# Substitutions in a nanobody designed against a bacterial metallopeptidase

The target is a bacterial metallopeptidase family protein.

Target sequence: MSDRPLQLTTEAFARIVEQAIARIPEEIRAVLDNVLISVKDRPTAAMLAEVGLGPDEPLFGIFLGVPLNERSLADPPLYPDTIHIFQDPLEEYCATREQLIEEIEITVVHEIAHFVGFSDEELERLGYG

Starting nanobody, numbered sequentially rather than by an antibody scheme: EVQLVESGGRLVRTGGSLRLSCAASGFTFSKYHMGWFRQAPGKEREVVAAIMKGGNKTWHADSVKGRFTISRDNAKNTVYLQMNSLKPEDTAVYYCAAGYIFNWAASSLKYWGQGTQVTVSS

The predicted pose of the binder on its target:
């Protein structure tokens, strides 16, 4: 009998993301009140290029915000700042449900750090190296 | 103090094999994903292989897939790159790097070694 990769429904994966976010210390988790979490299957080539990755390189998540210079007073409400979590790469590179939860938690924390400017020392103190 | 120290780089002939090692200290090695990068003269540094902190999942760039194999030994705090069927285009300085997140953009990585030179002669 061979091992099989993780293959979760969209709903089951979303619950794993909720479990991962719940593990984040409150000091960090409170920042998410102003950030949307969105699950996508895979990053686009444009997303990979934006962070300096080649088209076949894996990526677990990315922070994207709407640039202020693209807004106007006549436009619809501003889009929220968003962390995209990529389901397929996470399932490909995580062997167990616990590893999946852990990698999502780490991914969200580091993308929050880009948003709020946490120092490397602050991340290390909180256990996120 | 965090240190990553590569070793094993040398001159080898086309078709030859070489094993690089990277000894890590000053951080909890088992909590970090590890990767190998290379930088050829006049080119940007590029990732060639990466390994998850658990050691059970790896990624290799298409240019080295089937020829290079990354591995790690968490008990020895060491990551390896086995390089087989070497070609002149593999000539570069090879760097190991450690990341807490699994993201191989060079700007995302916290710890780097000083590099080891690999030269592949025709």

All structures and binding changes here come from a computational model judging predicted interfaces, not from measurements.

## Step 1: K57F

Lys57, in the binder's CDR2 loop, rests against the target's Tyr93. Does replacing it with phenylalanine reduce the predicted affinity?

Prediction: Yes, sharply. Phe57 keeps the Tyr93 contact and also reaches the target's Cys94 and Ala95, so lost contacts do not explain the drop. Giving up a positive charge near an acidic surface may be the cost. The starting design remains the template, the best design so far.

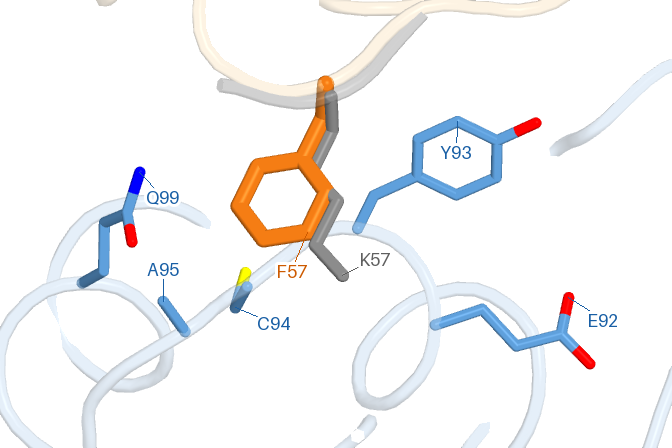
K57F near the target's Tyr93, Cys94 and Ala95, with the old side chain in gray, the new one in orange and target residues in blue. These views use one predicted model apiece and draw its polar contacts as dashes; the text goes by what most predictions agree on, which may be fewer bonds.

## Step 2: N56D

The binder's Asn56, also in CDR2, just grazes the target's Ala95. Would an aspartate variant be expected to bind better or worse than the template?

Prediction: Better. Asp56 makes the same faint contact, so the interface offers no clear explanation, though an effect on the loop's shape is possible. N56D joins the template.

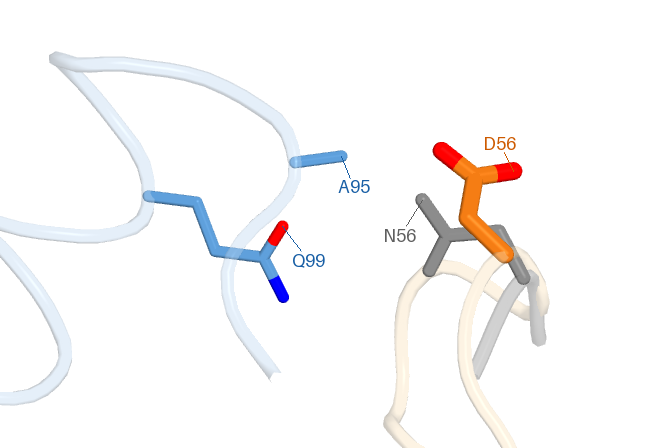
N56D beside the target's Ala95 and Gln99.

## Step 3: F102L

Phe102, in the binder's CDR3, sits against the target's Pro58, Phe60 and Tyr93. Is it correct to say that a leucine variant outperforms the template in modelled binding?

Prediction: Incorrect; it falls far short. The model cannot place the variant on the target reliably. Leucine is hydrophobic too, but probably cannot replace a flat aromatic face among these rings. Phe102 stays.

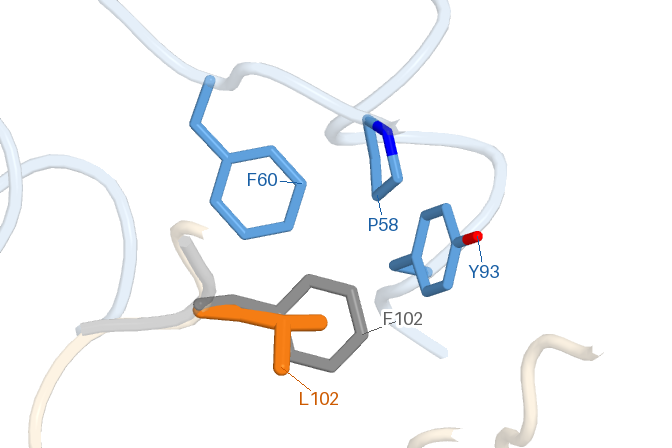
F102L with the target's Pro58, Phe60 and Tyr93.

## Step 4: Y100W

The binder's Tyr100, in CDR3, lies against the target's Ile106, Tyr128 and Gly129 and hydrogen-bonds to the backbone of Gly127. Does tryptophan here lower the computed affinity?

Prediction: Yes, it lowers it. Trp100 keeps the same packing partners but loses the hydrogen bond, which suggests that tyrosine's hydroxyl adds something a larger ring cannot. The template keeps Tyr100.

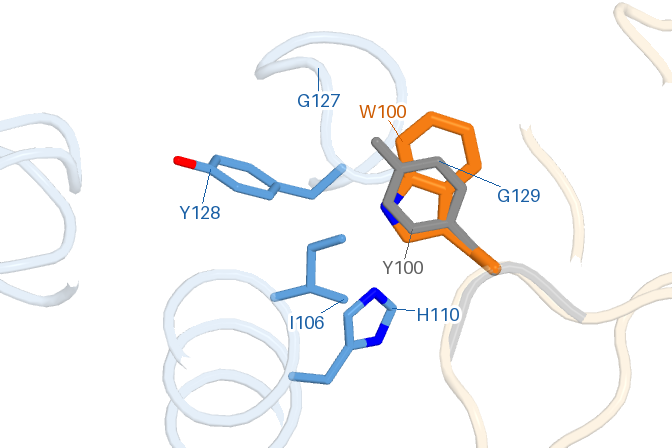
Y100W among the target's Ile106, Gly127, Tyr128 and Gly129.

## Step 5: W104L

Trp104, in the binder's CDR3, only brushes the target's Leu53. Would a leucine variant be predicted to bind better or worse than the template?

Prediction: Neither; about the same. Leu104 settles against the target's Glu57 and Pro58, perhaps making up for whatever the larger ring provides. The substitution is not carried forward.

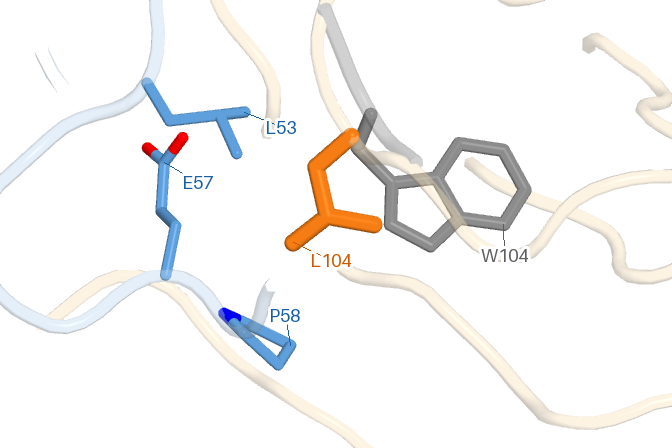
W104L near the target's Leu53, Glu57 and Pro58.

## Step 6: I101R and N103R

In the binder's CDR3, Ile101 contacts the target's Ile106 and His110, while Asn103 lightly touches its Leu53 and Leu59. With arginine at both positions, does the variant outperform the template in predicted binding?

Prediction: It does. Both arginines form salt bridges with the target's Glu111. Arg101 keeps the His110 contact but loses Ile106, and Arg103 lies along Leu53 and Leu59 and hydrogen-bonds to the target's Gly61 backbone. The binder's Ala105 also gains a contact with the target's Gly52.

Long, positive side chains plausibly suit this acidic site, although neither substitution can be credited alone. Both enter the template.

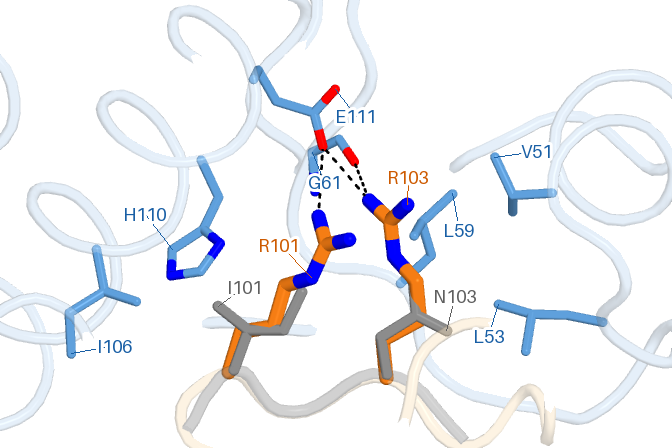
I101R and N103R with the target's Leu53, Leu59, Gly61, Ile106, His110 and Glu111.

## Step 7: K110P

In the current template, Lys110 near the end of CDR3 forms a salt bridge with the target's Glu124. Does proline here reduce the expected affinity?

Prediction: Yes, greatly. No dependable binding arrangement emerges. Proline removes the charge and constrains the backbone, and either could be responsible. Lys110 is retained.

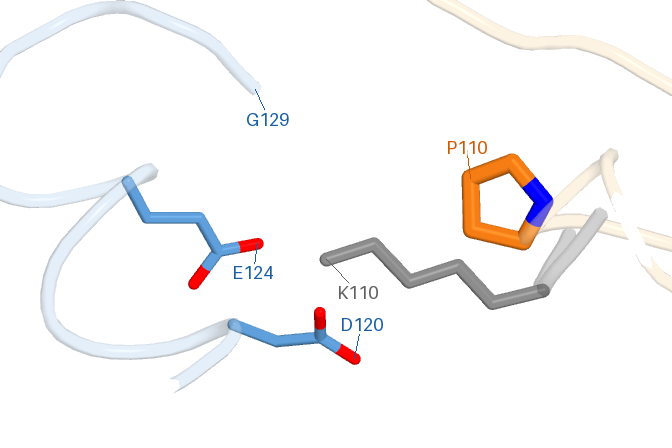
K110P laid onto the earlier design's pose, near the target's Asp120, Glu124 and Gly129.

## Step 8: R103N and K110H

The binder's Arg103 engages the target's Leu53, Leu59, Gly61 and Glu111, and its Lys110 pairs with the target's Glu124. With asparagine back at 103 and histidine at 110, would modelled binding be better or worse?

Prediction: Far worse. The variant's placement is too uncertain to read contacts from. Asparagine is neutral and histidine mostly so, which probably costs the salt bridges, but this step cannot divide the blame. Neither substitution is kept.

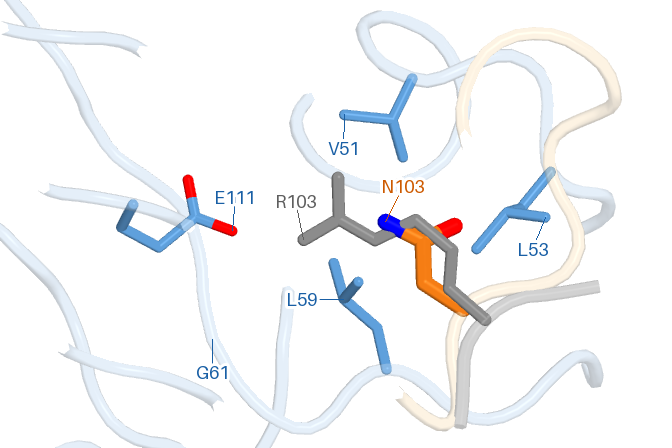
R103N with the target's Val51, Leu53, Leu59, Gly61 and Glu111.

## Step 9: F102L

Now flanked by arginines, the binder's Phe102 still meets the target's Pro58, Phe60 and Tyr93. Is it correct that leucine improves predicted binding in this setting?

Prediction: Incorrect; it underperforms by a wide margin. Again the model finds no convincing fit, so the neighboring salt bridges apparently cannot compensate for the missing ring. The template is unchanged.

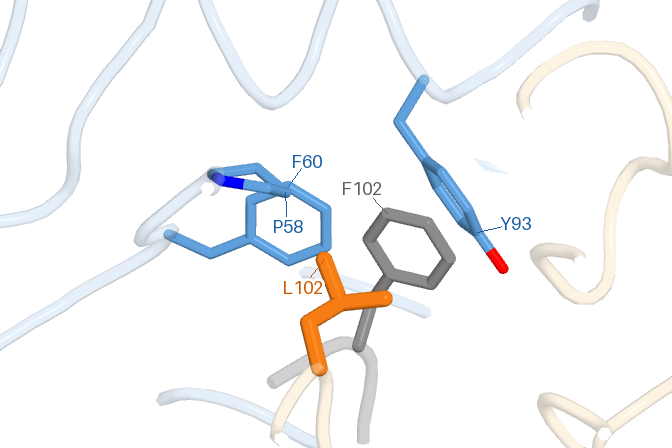
F102L beside the target's Pro58, Phe60 and Tyr93.

## Step 10: Y32R

Tyr32, in the binder's CDR1, makes only glancing contact with the target's Gly129. Does arginine here weaken the computed affinity?

Prediction: Yes, severely. Arg32 touches Gly129 just as lightly, while the binder's Asp56 loses its contact with the target's Ala95. These small changes hardly explain the result; the tyrosine may help support the binder's own loops. Tyr32 stays.

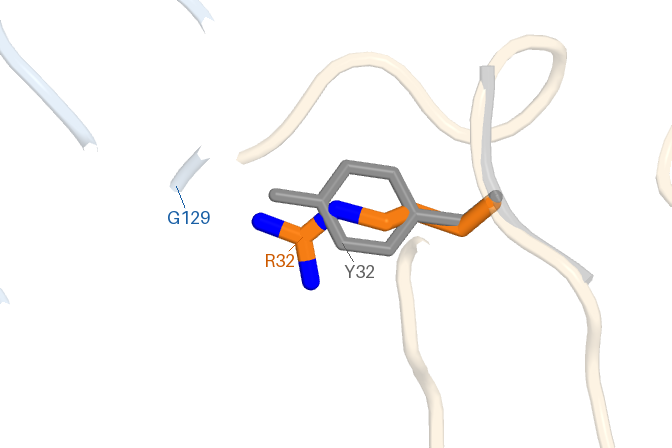
Y32R next to the target's Gly129.

## Step 11: W104I

The binder's Trp104 now skims the target's Leu53 and Glu57. Would an isoleucine variant be expected to bind better or worse than the template?

Prediction: Much worse. The model cannot settle on a complex. Leucine is tolerated in step 5, so losing the ring is unlikely to be the whole story. Isoleucine branches next to the backbone and may strain CDR3, though the template has also changed since that comparison. Trp104 remains.

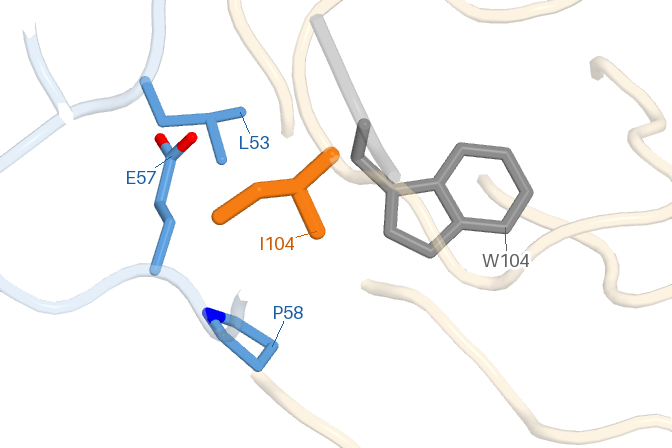
W104I laid onto the earlier design's pose, with the target's Leu53, Glu57 and Pro58.

## Step 12: F102M

Here methionine replaces the binder's Phe102, which nestles among the target's Pro58, Phe60 and Tyr93. Is it fair to say this variant beats the template in modelled binding?

Prediction: No; it does far worse. As with leucine, no trustworthy bound structure results. The likely requirement is the size and flatness of the aromatic ring, beyond simple hydrophobicity. Phe102 is kept.

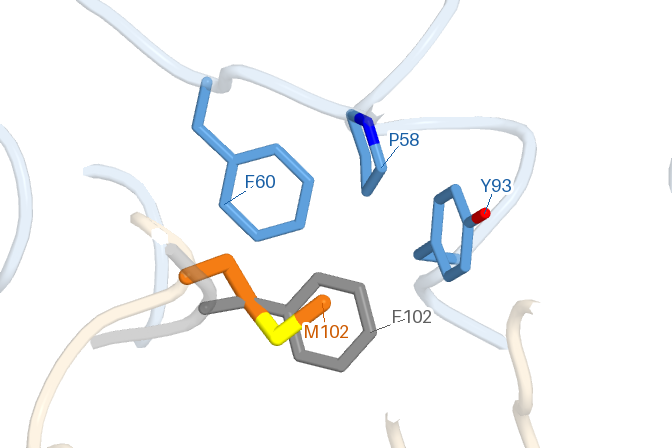
F102M with the target's Pro58, Phe60 and Tyr93.

## Step 13: K53P

Lys53, in the binder's CDR2, forms salt bridges with Glu102 and Glu103 on a target helix. Does proline reduce the predicted affinity?

Prediction: Yes, by a lot. The variant's position on the target is uncertain. Proline cannot pair with the glutamates and may also distort the loop. Lys53 stays in the template.

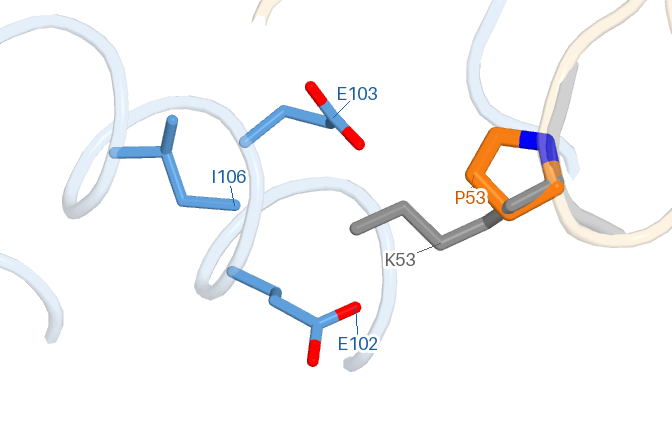
K53P laid onto the earlier design's pose, near the target's Glu102, Glu103 and Ile106.

## Step 14: A105G

Ala105, in the binder's CDR3, rests on the target's Gly52. Would trimming it to glycine make computed binding better or worse?

Prediction: Far worse. Gly105 only grazes the target's Leu53. Elsewhere, the binder's Arg103 and Asp56 lose their packing against the target's Leu53 and Ala95, respectively. Removing the methyl group may both open a gap and loosen CDR3. Ala105 is retained.

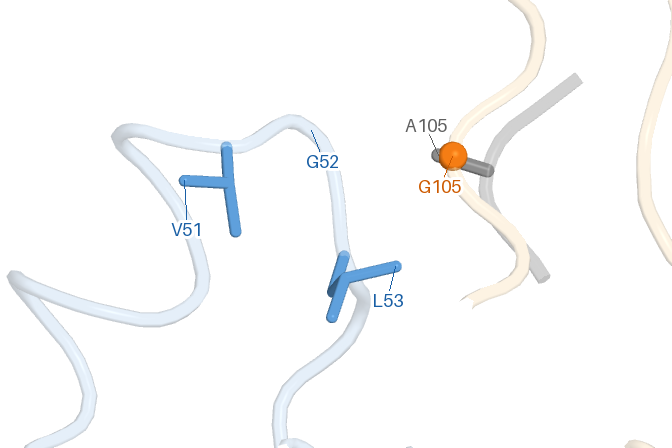
A105G beside the target's Val51, Gly52 and Leu53.

## Step 15: Y100L

The binder's Tyr100 still contacts the target's Ile106, Tyr128 and Gly129 and hydrogen-bonds to its Gly127 backbone. Is it correct that a leucine variant outperforms the template in predicted binding?

Prediction: Incorrect; it underperforms heavily. The model gives no reliable complex. Tryptophan's milder loss, on an earlier template, suggests that both the ring and the hydrogen bond matter, and leucine's side chain offers neither. Tyr100 stays.

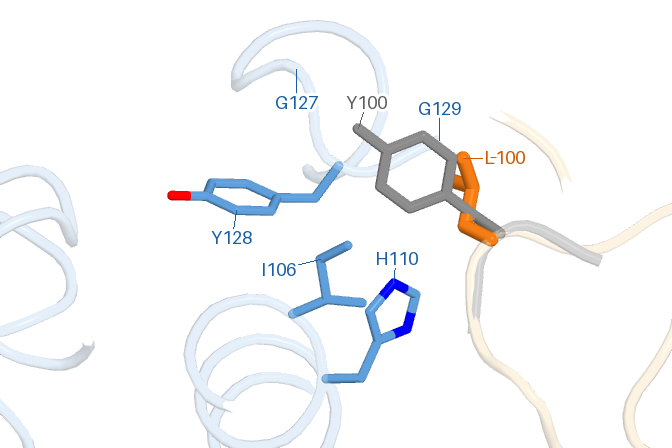
Y100L laid onto the earlier design's pose, among the target's Ile106, Gly127, Tyr128 and Gly129.

## Step 16: K110H

Histidine replaces the binder's Lys110, the salt-bridge partner of the target's Glu124, with Arg103 left in place. Does this reduce the expected affinity?

Prediction: Yes, steeply. The variant cannot be positioned with confidence. Shorter and mostly uncharged, histidine probably cannot sustain the salt bridge. K110H alone could therefore account for step 8, leaving the separate effect of R103N unknown. The template keeps Lys110.

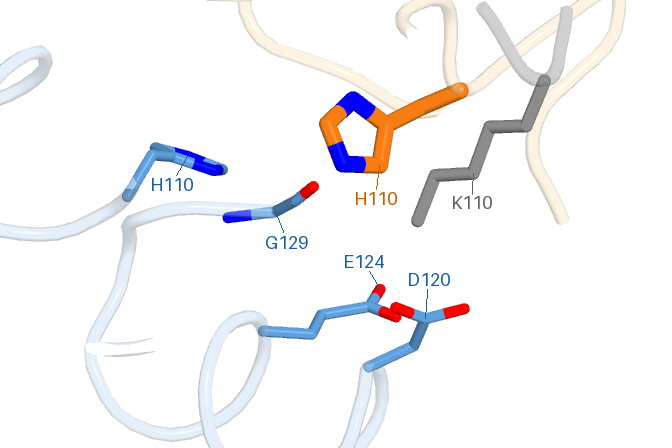
K110H near the target's own His110, Asp120, Glu124 and Gly129.

## Step 17: G54Y

Gly54, in the binder's CDR2, has only slight contact with the target's Gln99. Would a tyrosine variant be predicted to bind better or worse than the template?

Prediction: Better. Tyr54 lies against the target's Gln99, Glu102 and Glu103 and hydrogen-bonds to the glutamates. The binder's framework Val47 gains contact with the target's Glu57, and its Ala105 with the target's Leu53, while its Asp56 loses the target's Ala95. Tyrosine probably helps by covering polar helix surface that glycine cannot reach. G54Y is carried forward.

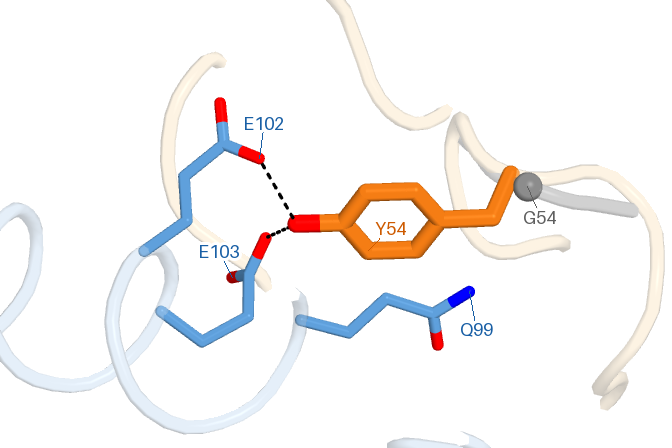
G54Y with the target's Gln99, Glu102 and Glu103.

## The design with N56D, G54Y, I101R and N103R

The best design overall carries these four substitutions. Its predicted binding is far better than the starting design's, and its interface is modelled with confidence.

Final sequence: EVQLVESGGRLVRTGGSLRLSCAASGFTFSKYHMGWFRQAPGKEREVVAAIMKYGDKTWHADSVKGRFTISRDNAKNTVYLQMNSLKPEDTAVYYCAAGYRFRWAASSLKYWGQGTQVTVSS

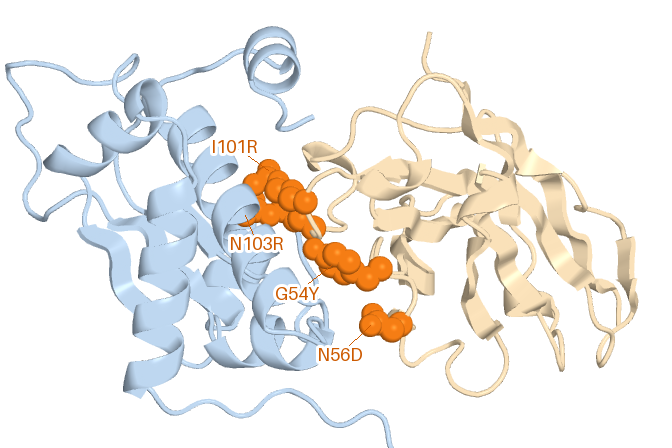
The whole final complex, with the target in pale blue, the binder in pale orange and side chains that differ from the start as orange spheres.

## What this target wants from a binder

The predictions favor aromatic side chains at the binder's main packing sites. Phe102 fits the target's Pro58, Phe60 and Tyr93, while the binder's Tyr100 and Tyr54 combine packing with hydrogen bonds. The binder's His33, Met52 and Trp59 also sit in the interface but are not varied here.

They also favor long, positive side chains facing the target's acidic helices. The binder's Lys53 pairs with the target's Glu102 and Glu103, its Arg101 and Arg103 with Glu111, and its Lys110 with Glu124 or, in the final complex, Asp120. Placement seems to matter more than net charge, since arginine at binder position 32 fares badly and aspartate at 56 helps.

The predictions argue against swapping the rings at binder positions 100 and 102 for aliphatic side chains, and against losing the lysines at 53, 57 or 110, at least to the replacements tried. Lightly contacting positions also need care: Y32R, W104I and A105G all sharply weaken predicted binding, possibly by disturbing the loops that present the main contacts.